# Reading the interface of a minibinder against a DUF7673 protein

The target is a DUF7673 domain-containing protein from Pseudomonadaceae.

Target sequence: MQANKCITDELNRLAVEEAERPYIRAAGVEALRRLVPVAQRDSGQSGVIARFLLSLYNGRAYPFSLTDLRGIDSALWDDCLAVLRLDRRPEQEVHQYIENGDVIWEGFKTVWRAWHTQYN

Starting binder sequence: SAQEAQNRRFVEDRQRDYEARKAQLEQLAAELTKGVSEEGAAKLRALVQAEIKSDETELKLAIKMVWEN

Predicted structure:
């Protein structure tokens, strides 16, 4: 029975994660819905949020420096964390949670290209 | 190219890791359903299948990111 402790611990972790999944999903989707309008504005933090959200679509094509999140409003920072928690075990692509997400994320690519050109 | 080789290695590593973990989870389910009720066995299998499905989704998205670069 001692050999089963590690196996039982693994099952307990899986059960906890499965039980938490609906709550992580709800909180992450709500956070995402708050972040998208911010990212679409022309404000000092909008570009950072847009590039953050775009990197979750494809971080290999659109790299994002995590230190760019330093100093953003704490509510926005908490929302970014909630989206990261949602996306840790993705059930679908991030933009698919958002009405017109495909169009919106294409807009974020424009923001990324403008930013990248400035720092080329 | 170096980028293409890196991308191929990344995909191969992720595929290998997925297959290894799936096999581990399936073995876990097979071992832990021994000597439990049918209701208990069904719950354990469902939990393991949910984890395998999550891993599969992660793999598909990771591969998509590489080939859409």
């Amino acid at each position: 029975m001692q050999a089963n402790k590690c196996i039982t611990d693994e099952l307990n972790r899986l059960a906890v994660e499965e039980a938490e999944r609906p709550y992580i999903r709800a909180a992450g989707v709500e956070a995402l819905r708050r972040l998208v309008p911010v990212a679409q504005r022309d404000s000092g933090q909008s570009g950072v949020i847009a590039r953050f959200l775009l990197s979750l679509y494809n971080g290999r094509a659109y790299p994002f420096s995590l230190t760019d999140l330093r100093g953003i409003d704490s509510a926005l920072w908490d929302d970014c964390l909630a989206v990261l928690r949602l996306d840790r075990r993705p059930e679908q692509e991030v933009h698919q949670y958002i009405e017109n997400g495909d169009v919106i994320w294409e807009g974020f690519k424009t923001v990324w290209r403008a930013w990248h050109t400035q720092y080329n | 190219s170096a980028q293409e080789a890196q991308n191929r290695r990344f995909v191969e590593d992720r595929q290998r890791d997925y297959e290894a973990r799936k096999a581990q989870l399936e073995q876990l389910a097979a071992e832990l359903t021994k000597g439990v009720s049918e209701e208990g066995a069904a719950k354990l299998r469902a939990l393991v299948q949910a984890e395998i499905k999550s891993d599969e989704t992660e793999l598909k998205l990771a591969i998509k990111m590489v080939w859409e670069n």

Every structure and binding outcome here comes from computation rather than experiment.

## The binder's first helix and its tail

The Leu32Gly variant is predicted to bind the target better than the starting design. Leu32, on the binder's first helix, rests against the target's Ile7 and Leu11, which glycine hardly reaches. Elsewhere, binder Leu28 picks up target Glu10 and binder Glu31 meets Ile7, while binder Arg21 loses its salt bridge to Glu10. Removing a hydrophobic contact usually costs something, but here it may let the helix settle closer. Gly32 is carried forward.

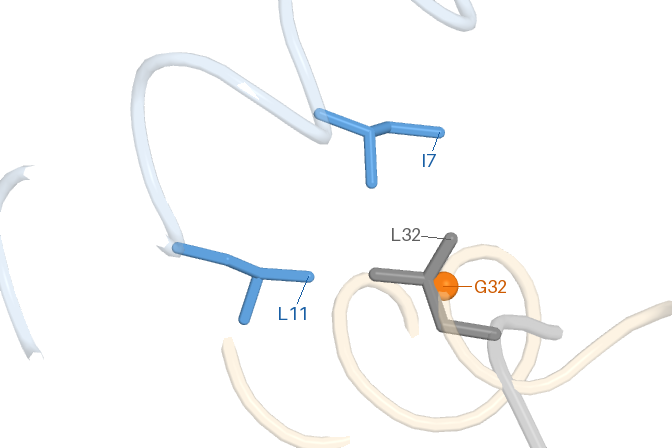
Leu32Gly beside target Ile7 and Leu11, with the old side chain in gray, the new one in orange and target residues in blue. Here and below, any dashes link polar atoms that lie close in one sampled model; the text follows the consensus of the predictions, so the two can differ.

When it comes to Gly32Phe with Asn69Tyr, predicted binding gets worse. Phe32 restores contact with target Ile7 and Leu11, but binder Glu31 loses Ile7. At the binder's tail, where Asn69 only grazes the target, tyrosine lies against target Tyr57, Asn58 and Ala61 and hydrogen-bonds to Tyr57. Extra contact does not guarantee a better fit, and neither change is kept.

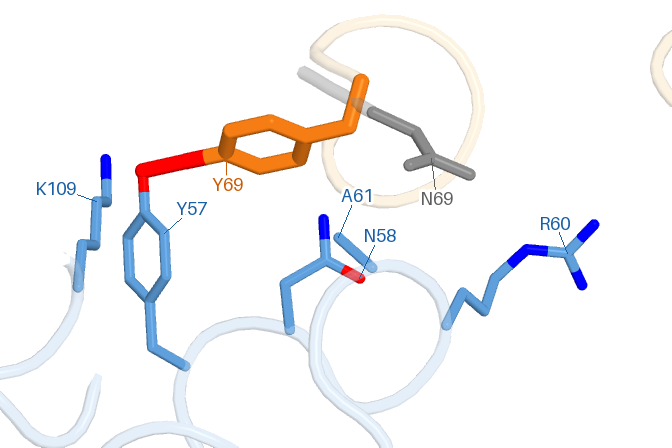
Asn69Tyr with target Tyr57, Asn58, Arg60, Ala61 and Lys109.

## Along the target helix from Ile7 to Glu18

With Gln3Met and Val48Lys on the binder, predicted affinity falls far below the best design so far. The original residues only brush target Arg60 and Leu11, respectively, and the variant cannot be placed reliably on the target. A charged lysine near hydrophobic Leu11 is a plausible problem, though the two changes are not separated.

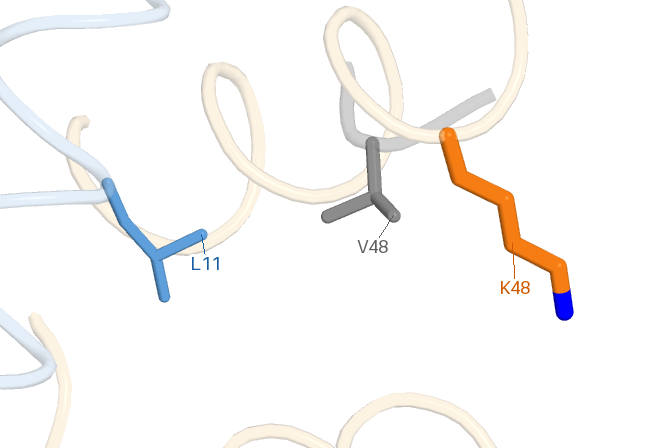
Val48Lys near target Leu11, with the variant laid onto the earlier design's pose.

In silico, the Glu51Arg variant's affinity is on par with the best design so far. Glu51, on the binder's second helix, forms a salt bridge with target Arg89 but sits near the negative target Glu17. Arginine reverses the arrangement, pairing with Glu17 while approaching the target's positive Arg13 and Arg89. Both touch target Leu14. Trading one attraction and repulsion for another seems to cancel out, and Glu51 stays.

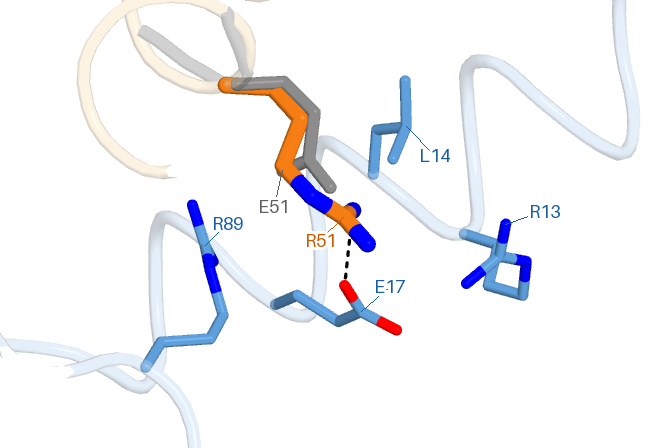
Glu51Arg among target Arg13, Leu14, Glu17 and Arg89.

The variant with Leu28Trp and Leu47Trp is expected to bind far worse. Binder Leu28 fits against target Ile7, Glu10 and Leu11, and binder Leu47 against target Leu14, Ala15 and Glu18. With both tryptophans, no dependable bound structure emerges. One or both rings may be too large to fit between the helices.

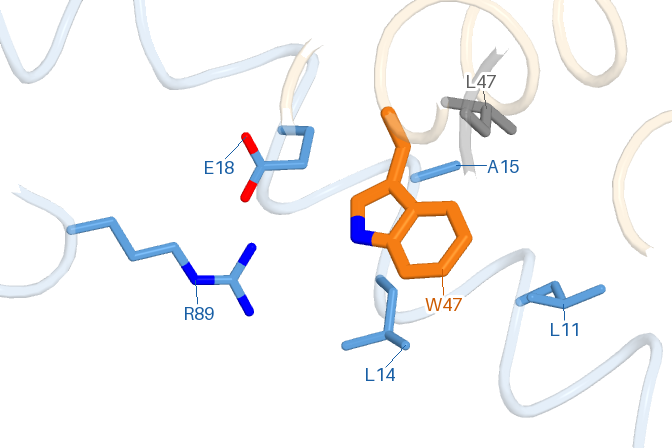
Leu47Trp with target Leu11, Leu14, Ala15, Glu18 and Arg89.

## The target's loops and the interface rim

For Glu58Asp with Val66Tyr, modelled binding gets worse. Asp58 keeps the salt bridge to target Arg89, and Tyr66 keeps valine's contact with target Arg60 while adding a hydrogen bond. These contacts do not explain the decline.

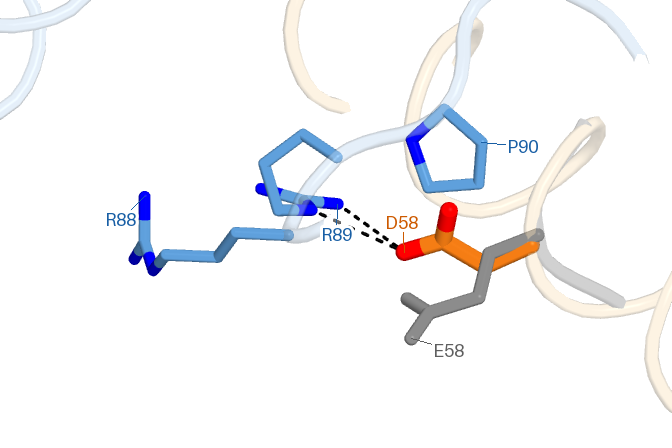
Glu58Asp beside target Arg88, Arg89 and Pro90.

With Glu31Tyr on the binder's first helix, computed affinity decreases relative to the best design so far. Both side chains lean on target Ile7, so the ring finds no new partner, and the contacts leave the loss unexplained.

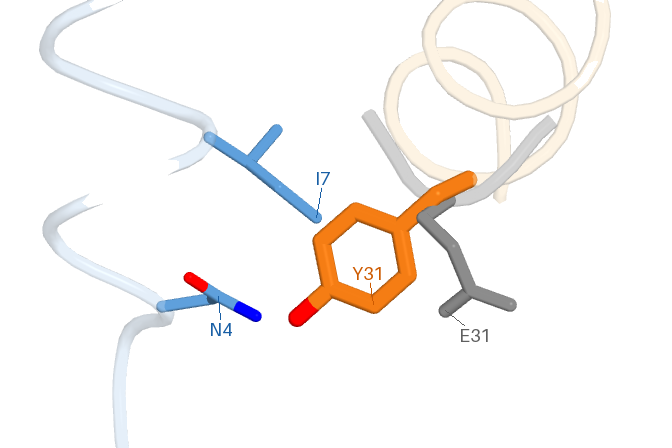
Glu31Tyr near target Asn4 and Ile7.

In silico, the Thr57Glu variant's affinity declines steeply. Thr57, on the binder's second helix, sits against Glu91 in a target loop, and the variant has no trustworthy placement. The likely reason is repulsion between two neighboring glutamates, perhaps compounded by the longer side chain.

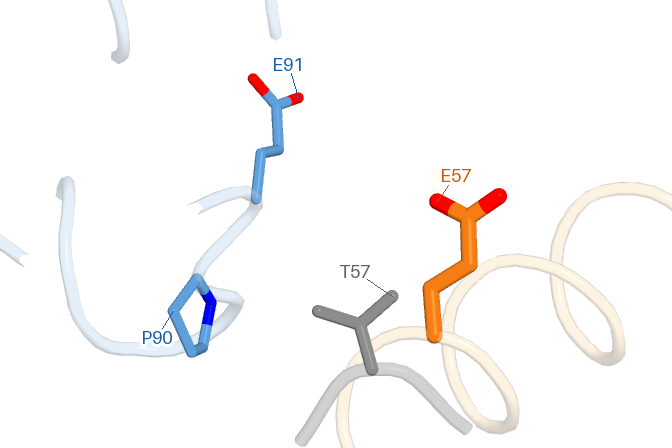
Thr57Glu beside target Pro90 and Glu91.

## Around target Arg89 to Glu93

The variant with Glu51Gln and Glu68Leu is predicted to bind worse. Neutral Gln51 still touches target Leu14 and escapes the repulsion from target Glu17, but it gives up the salt bridge to target Arg89. Binder position 68 makes little contact either way. Elsewhere, binder Arg21 and Ser54 gain polar contacts, while binder Met65 loses its backbone hydrogen bond to target Asn58. Position 51 may benefit from having a salt bridge, though either change could be responsible.

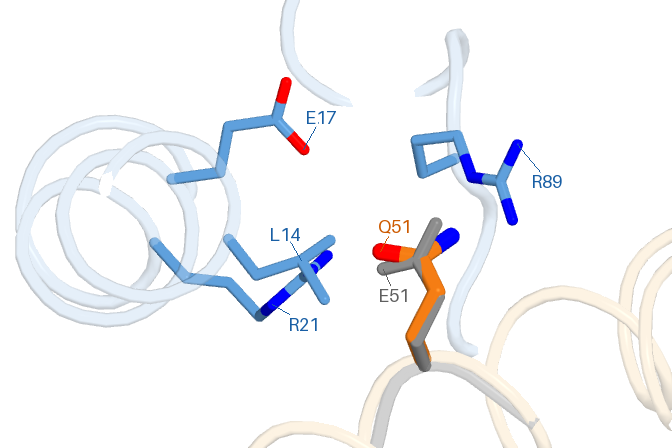
Glu51Gln with target Leu14, Glu17, Arg21 and Arg89.

Now, when it comes to Glu58Phe with Leu61Phe, predicted binding gets much worse. Phe58 exchanges the salt bridge to target Arg89 for contact with target Pro90. Phe61 keeps Pro90 but shifts from target Glu93 to Gln92, and binder Lys64 no longer nestles against Glu93. Bulky rings appear to be a poor trade for charge pairing on this mostly polar loop.

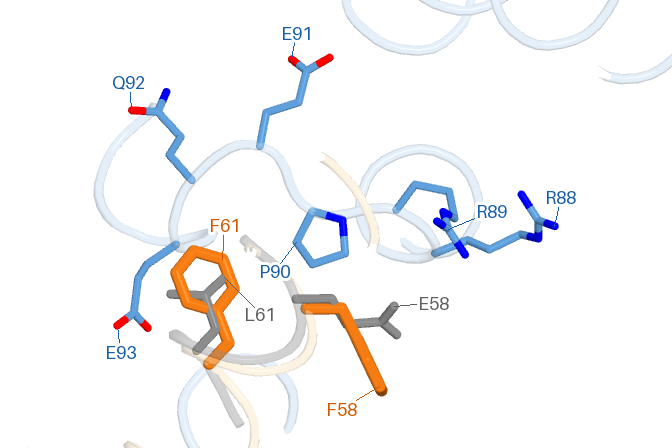
Leu61Phe and Glu58Phe along the target stretch from Arg88 to Glu93.

With Leu44Ile and Ser54Arg on the binder's second helix, predicted affinity increases over the best design so far. Ile44 touches target Leu11, as leucine does. Ser54 scarcely reaches the target, whereas the long arginine forms salt bridges with target Glu18 and Glu91, linking a helix and a loop. It also lies against the target's positive Arg21 and Arg89, and binder Glu51 now sits near the negative Glu18. The new bridges plausibly outweigh these repulsions, although Ile44 may contribute. Both changes are carried forward.

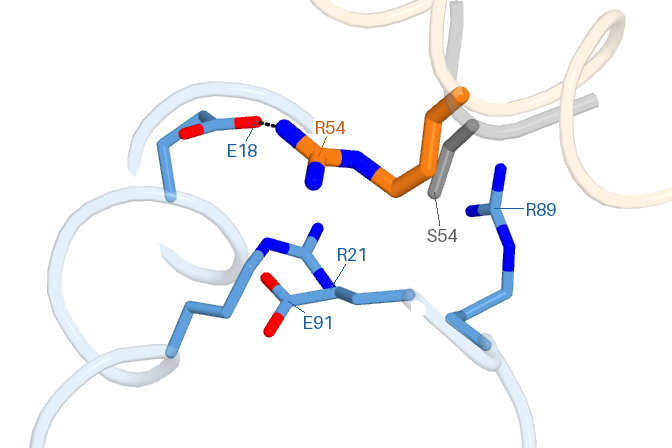
Ser54Arg among target Glu18, Arg21, Arg89 and Glu91.

In silico, affinity declines for the variant with Leu25Phe and Lys64Glu. Phe25, on the first helix, makes fuller contact with target Leu14 than leucine does. Glu64, however, replaces lysine's salt bridge to target Glu93 with a pair of nearby negative charges, which seems the likelier cause.

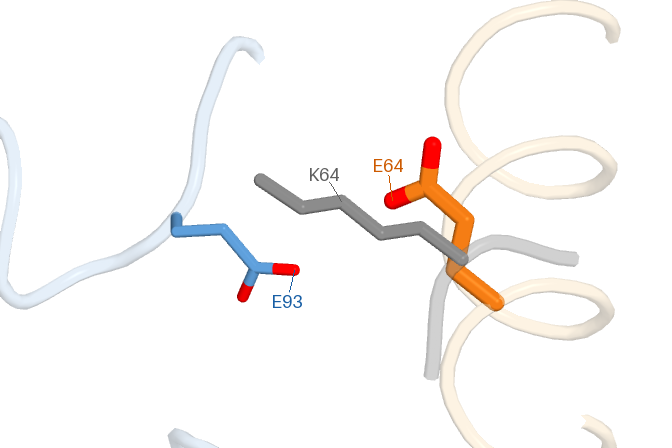
Lys64Glu beside target Glu93.

The variant with Gly32Met and Leu61Asp is expected to bind far worse. Its bound arrangement is too uncertain to read. Methionine puts bulk back near target Ile7 and Leu11, while aspartate puts a charge where Leu61 covers target Pro90 and Gln92. Either could disrupt the fit.

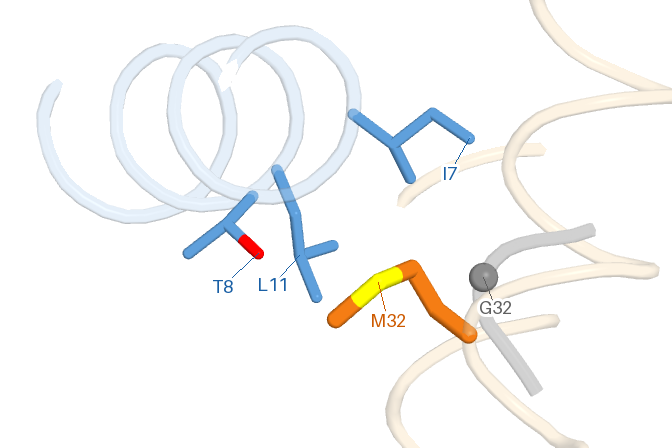
Gly32Met near target Ile7, Thr8 and Leu11.

For Glu51Arg with Asp55Ile, modelled binding gets better. Both original residues form salt bridges with target Arg89, and both bridges go, with Ile55 left just skimming that residue. In exchange, Arg51 pairs with target Glu17 and Glu18, the acids that Glu51 faces unfavorably, though it comes near target Arg13 and Arg89. Farther away, binder Phe10 gains contact with target Arg60 as binder Val66 loses it, and binder Asn69 hydrogen-bonds to the backbone of target Tyr57.

Glu51Arg alone is neutral in the earlier design, so this gain may come from Ile55, from the new setting that includes Arg54, or from the combination. Both changes are carried forward.

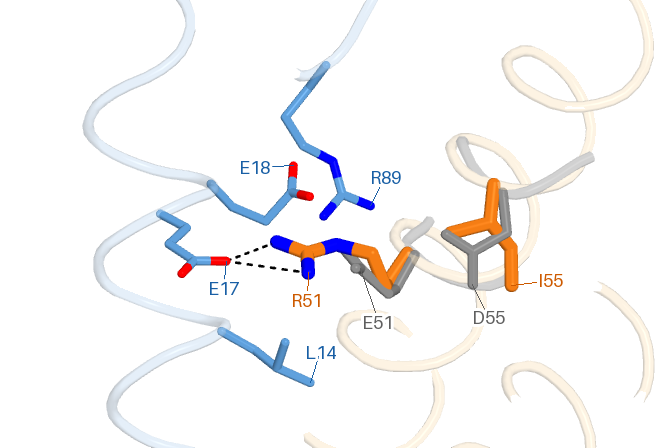
Glu51Arg and Asp55Ile with target Leu14, Glu17, Glu18 and Arg89.

With Glu58Gly on the binder, computed affinity decreases relative to the best design so far. Glu58 lies along target Arg89 and Pro90 and forms a salt bridge with the arginine. Glycine gives up nearly all of this, and its flexibility may also weaken the second helix.

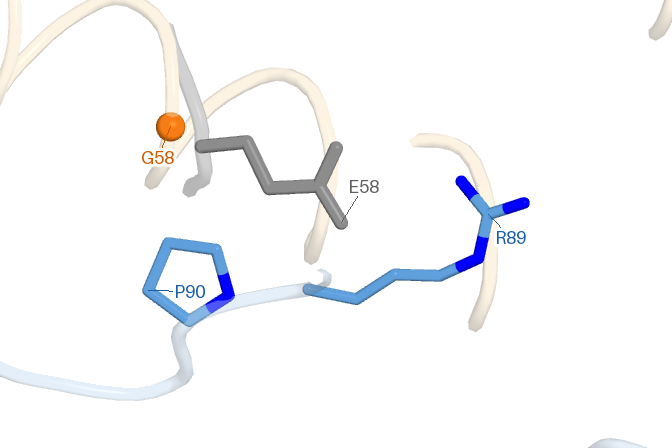
Glu58Gly beside target Arg89 and Pro90.

## The binder's second helix and its tail

In silico, affinity declines with Thr57Tyr and Asn69Met. The binder's new tyrosine keeps threonine's contact with target Glu91 and spreads onto target Pro90 and Gln92. At the tail, Asn69 hydrogen-bonds to target Glu93 and the backbone of target Tyr57, whereas methionine simply rests on target Arg60. The broader contact apparently fails to make up for what is lost.

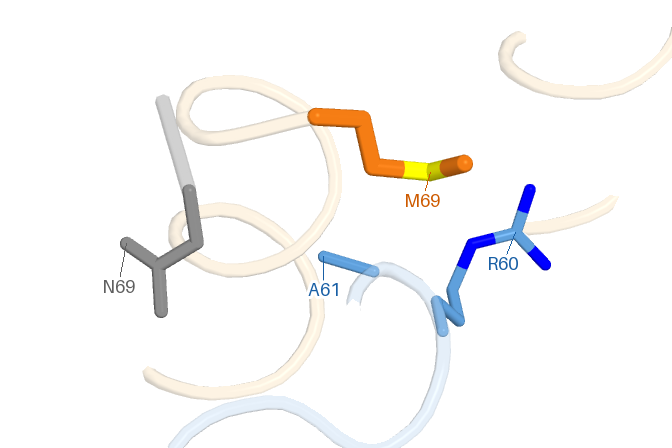
Asn69Met near target Arg60 and Ala61, with the old binder laid onto the new pose.

The variant with Phe10Glu and Thr57Leu is predicted to bind worse. Binder position 10 swaps ring packing on target Arg60 for a salt bridge, and Leu57 touches target Glu91 as threonine does. Binder Met65 and Asn69 lose their hydrogen bonds to target Asn58 and Tyr57, respectively. A new charge pair may be worth little if nearby contacts loosen.

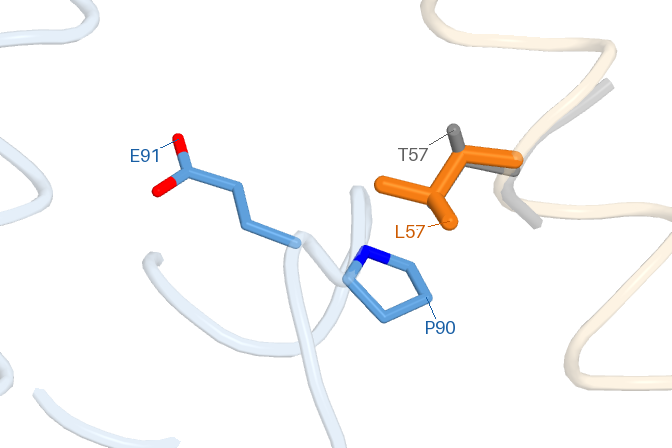
Thr57Leu beside target Pro90 and Glu91.

When it comes to Asn69Met alone, predicted binding gets worse. Methionine lies on target Arg60 and Ala61 and gives up asparagine's hydrogen bonds to target Tyr57 and Glu93. This change is therefore enough to cause a decline without Thr57Tyr, which suggests that a compact polar side chain suits the tail.

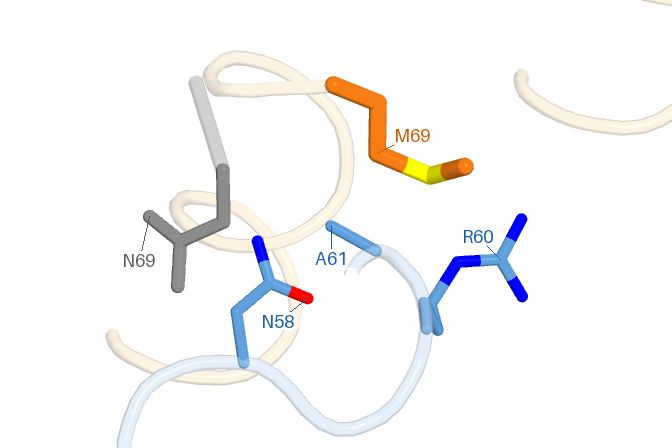
Asn69Met with target Asn58, Arg60 and Ala61, with the old binder laid onto the new pose.

With Leu47Ile and Leu61Ala on the binder, predicted affinity drops far below the best design so far. Ile47 keeps target Leu14 and Ala15 but loses Glu18, and Ala61 keeps target Pro90 but loses Gln92. Binder Asn7 and Phe10 also let go of target Arg60. The leucines' reach may help seat the whole binder, though their separate shares are unknown.

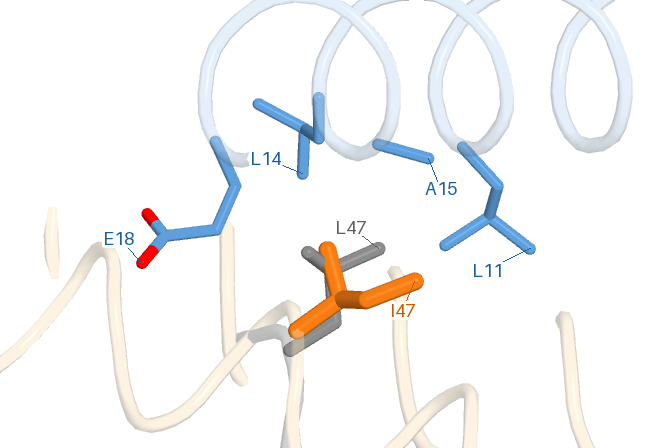
Leu47Ile with target Leu11, Leu14, Ala15 and Glu18.

## The whole interface

The best design overall carries Leu32Gly, Leu44Ile, Glu51Arg, Ser54Arg and Asp55Ile. It is predicted to bind far better than the starting design, and its interface is modelled with confidence.

Final binder sequence: SAQEAQNRRFVEDRQRDYEARKAQLEQLAAEGTKGVSEEGAAKIRALVQARIKRIETELKLAIKMVWEN

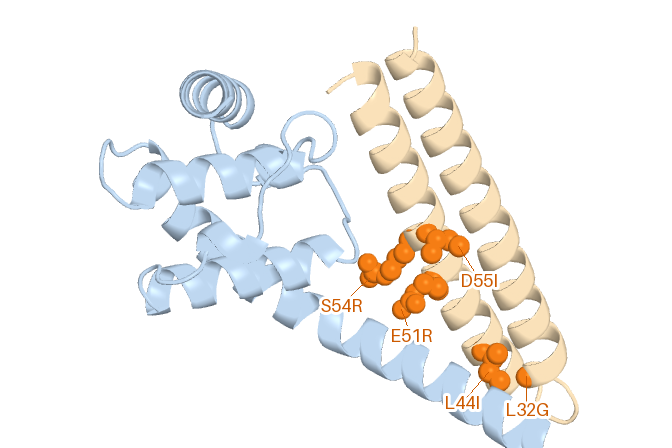
The final complex, with the target in pale blue, the binder in pale orange and the side chains that differ from the start as orange spheres.

Along the target's hydrophobic strip of Ile7, Leu11, Leu14 and Ala15, the predictions favor medium aliphatic side chains, namely binder Leu28, Ile44 and Leu47, with glycine at position 32. Where the target turns charged, they favor binder Arg51 and Arg54 reaching toward target Glu17, Glu18 and Glu91, with Ile55 alongside, although these gains all come from paired changes.

On the target loop from Arg89 to Glu93, the favored binder has a small neutral Thr57, Glu58 to pair with Arg89, Leu61 to cover Pro90, and Lys64 to pair with Glu93. Around target Tyr57, Asn58 and Arg60, it combines packing from binder Phe10 and Met65 with hydrogen bonds from binder Asn7 and Asn69.

The predictions argue against acids facing target Glu91 or Glu93, shortening binder Glu58, and replacing the tail's asparagine with something bulkier. Mostly on the evidence of paired changes, they also discourage large rings where leucines fit, trimming those leucines' reach, and putting charges against hydrophobic surface.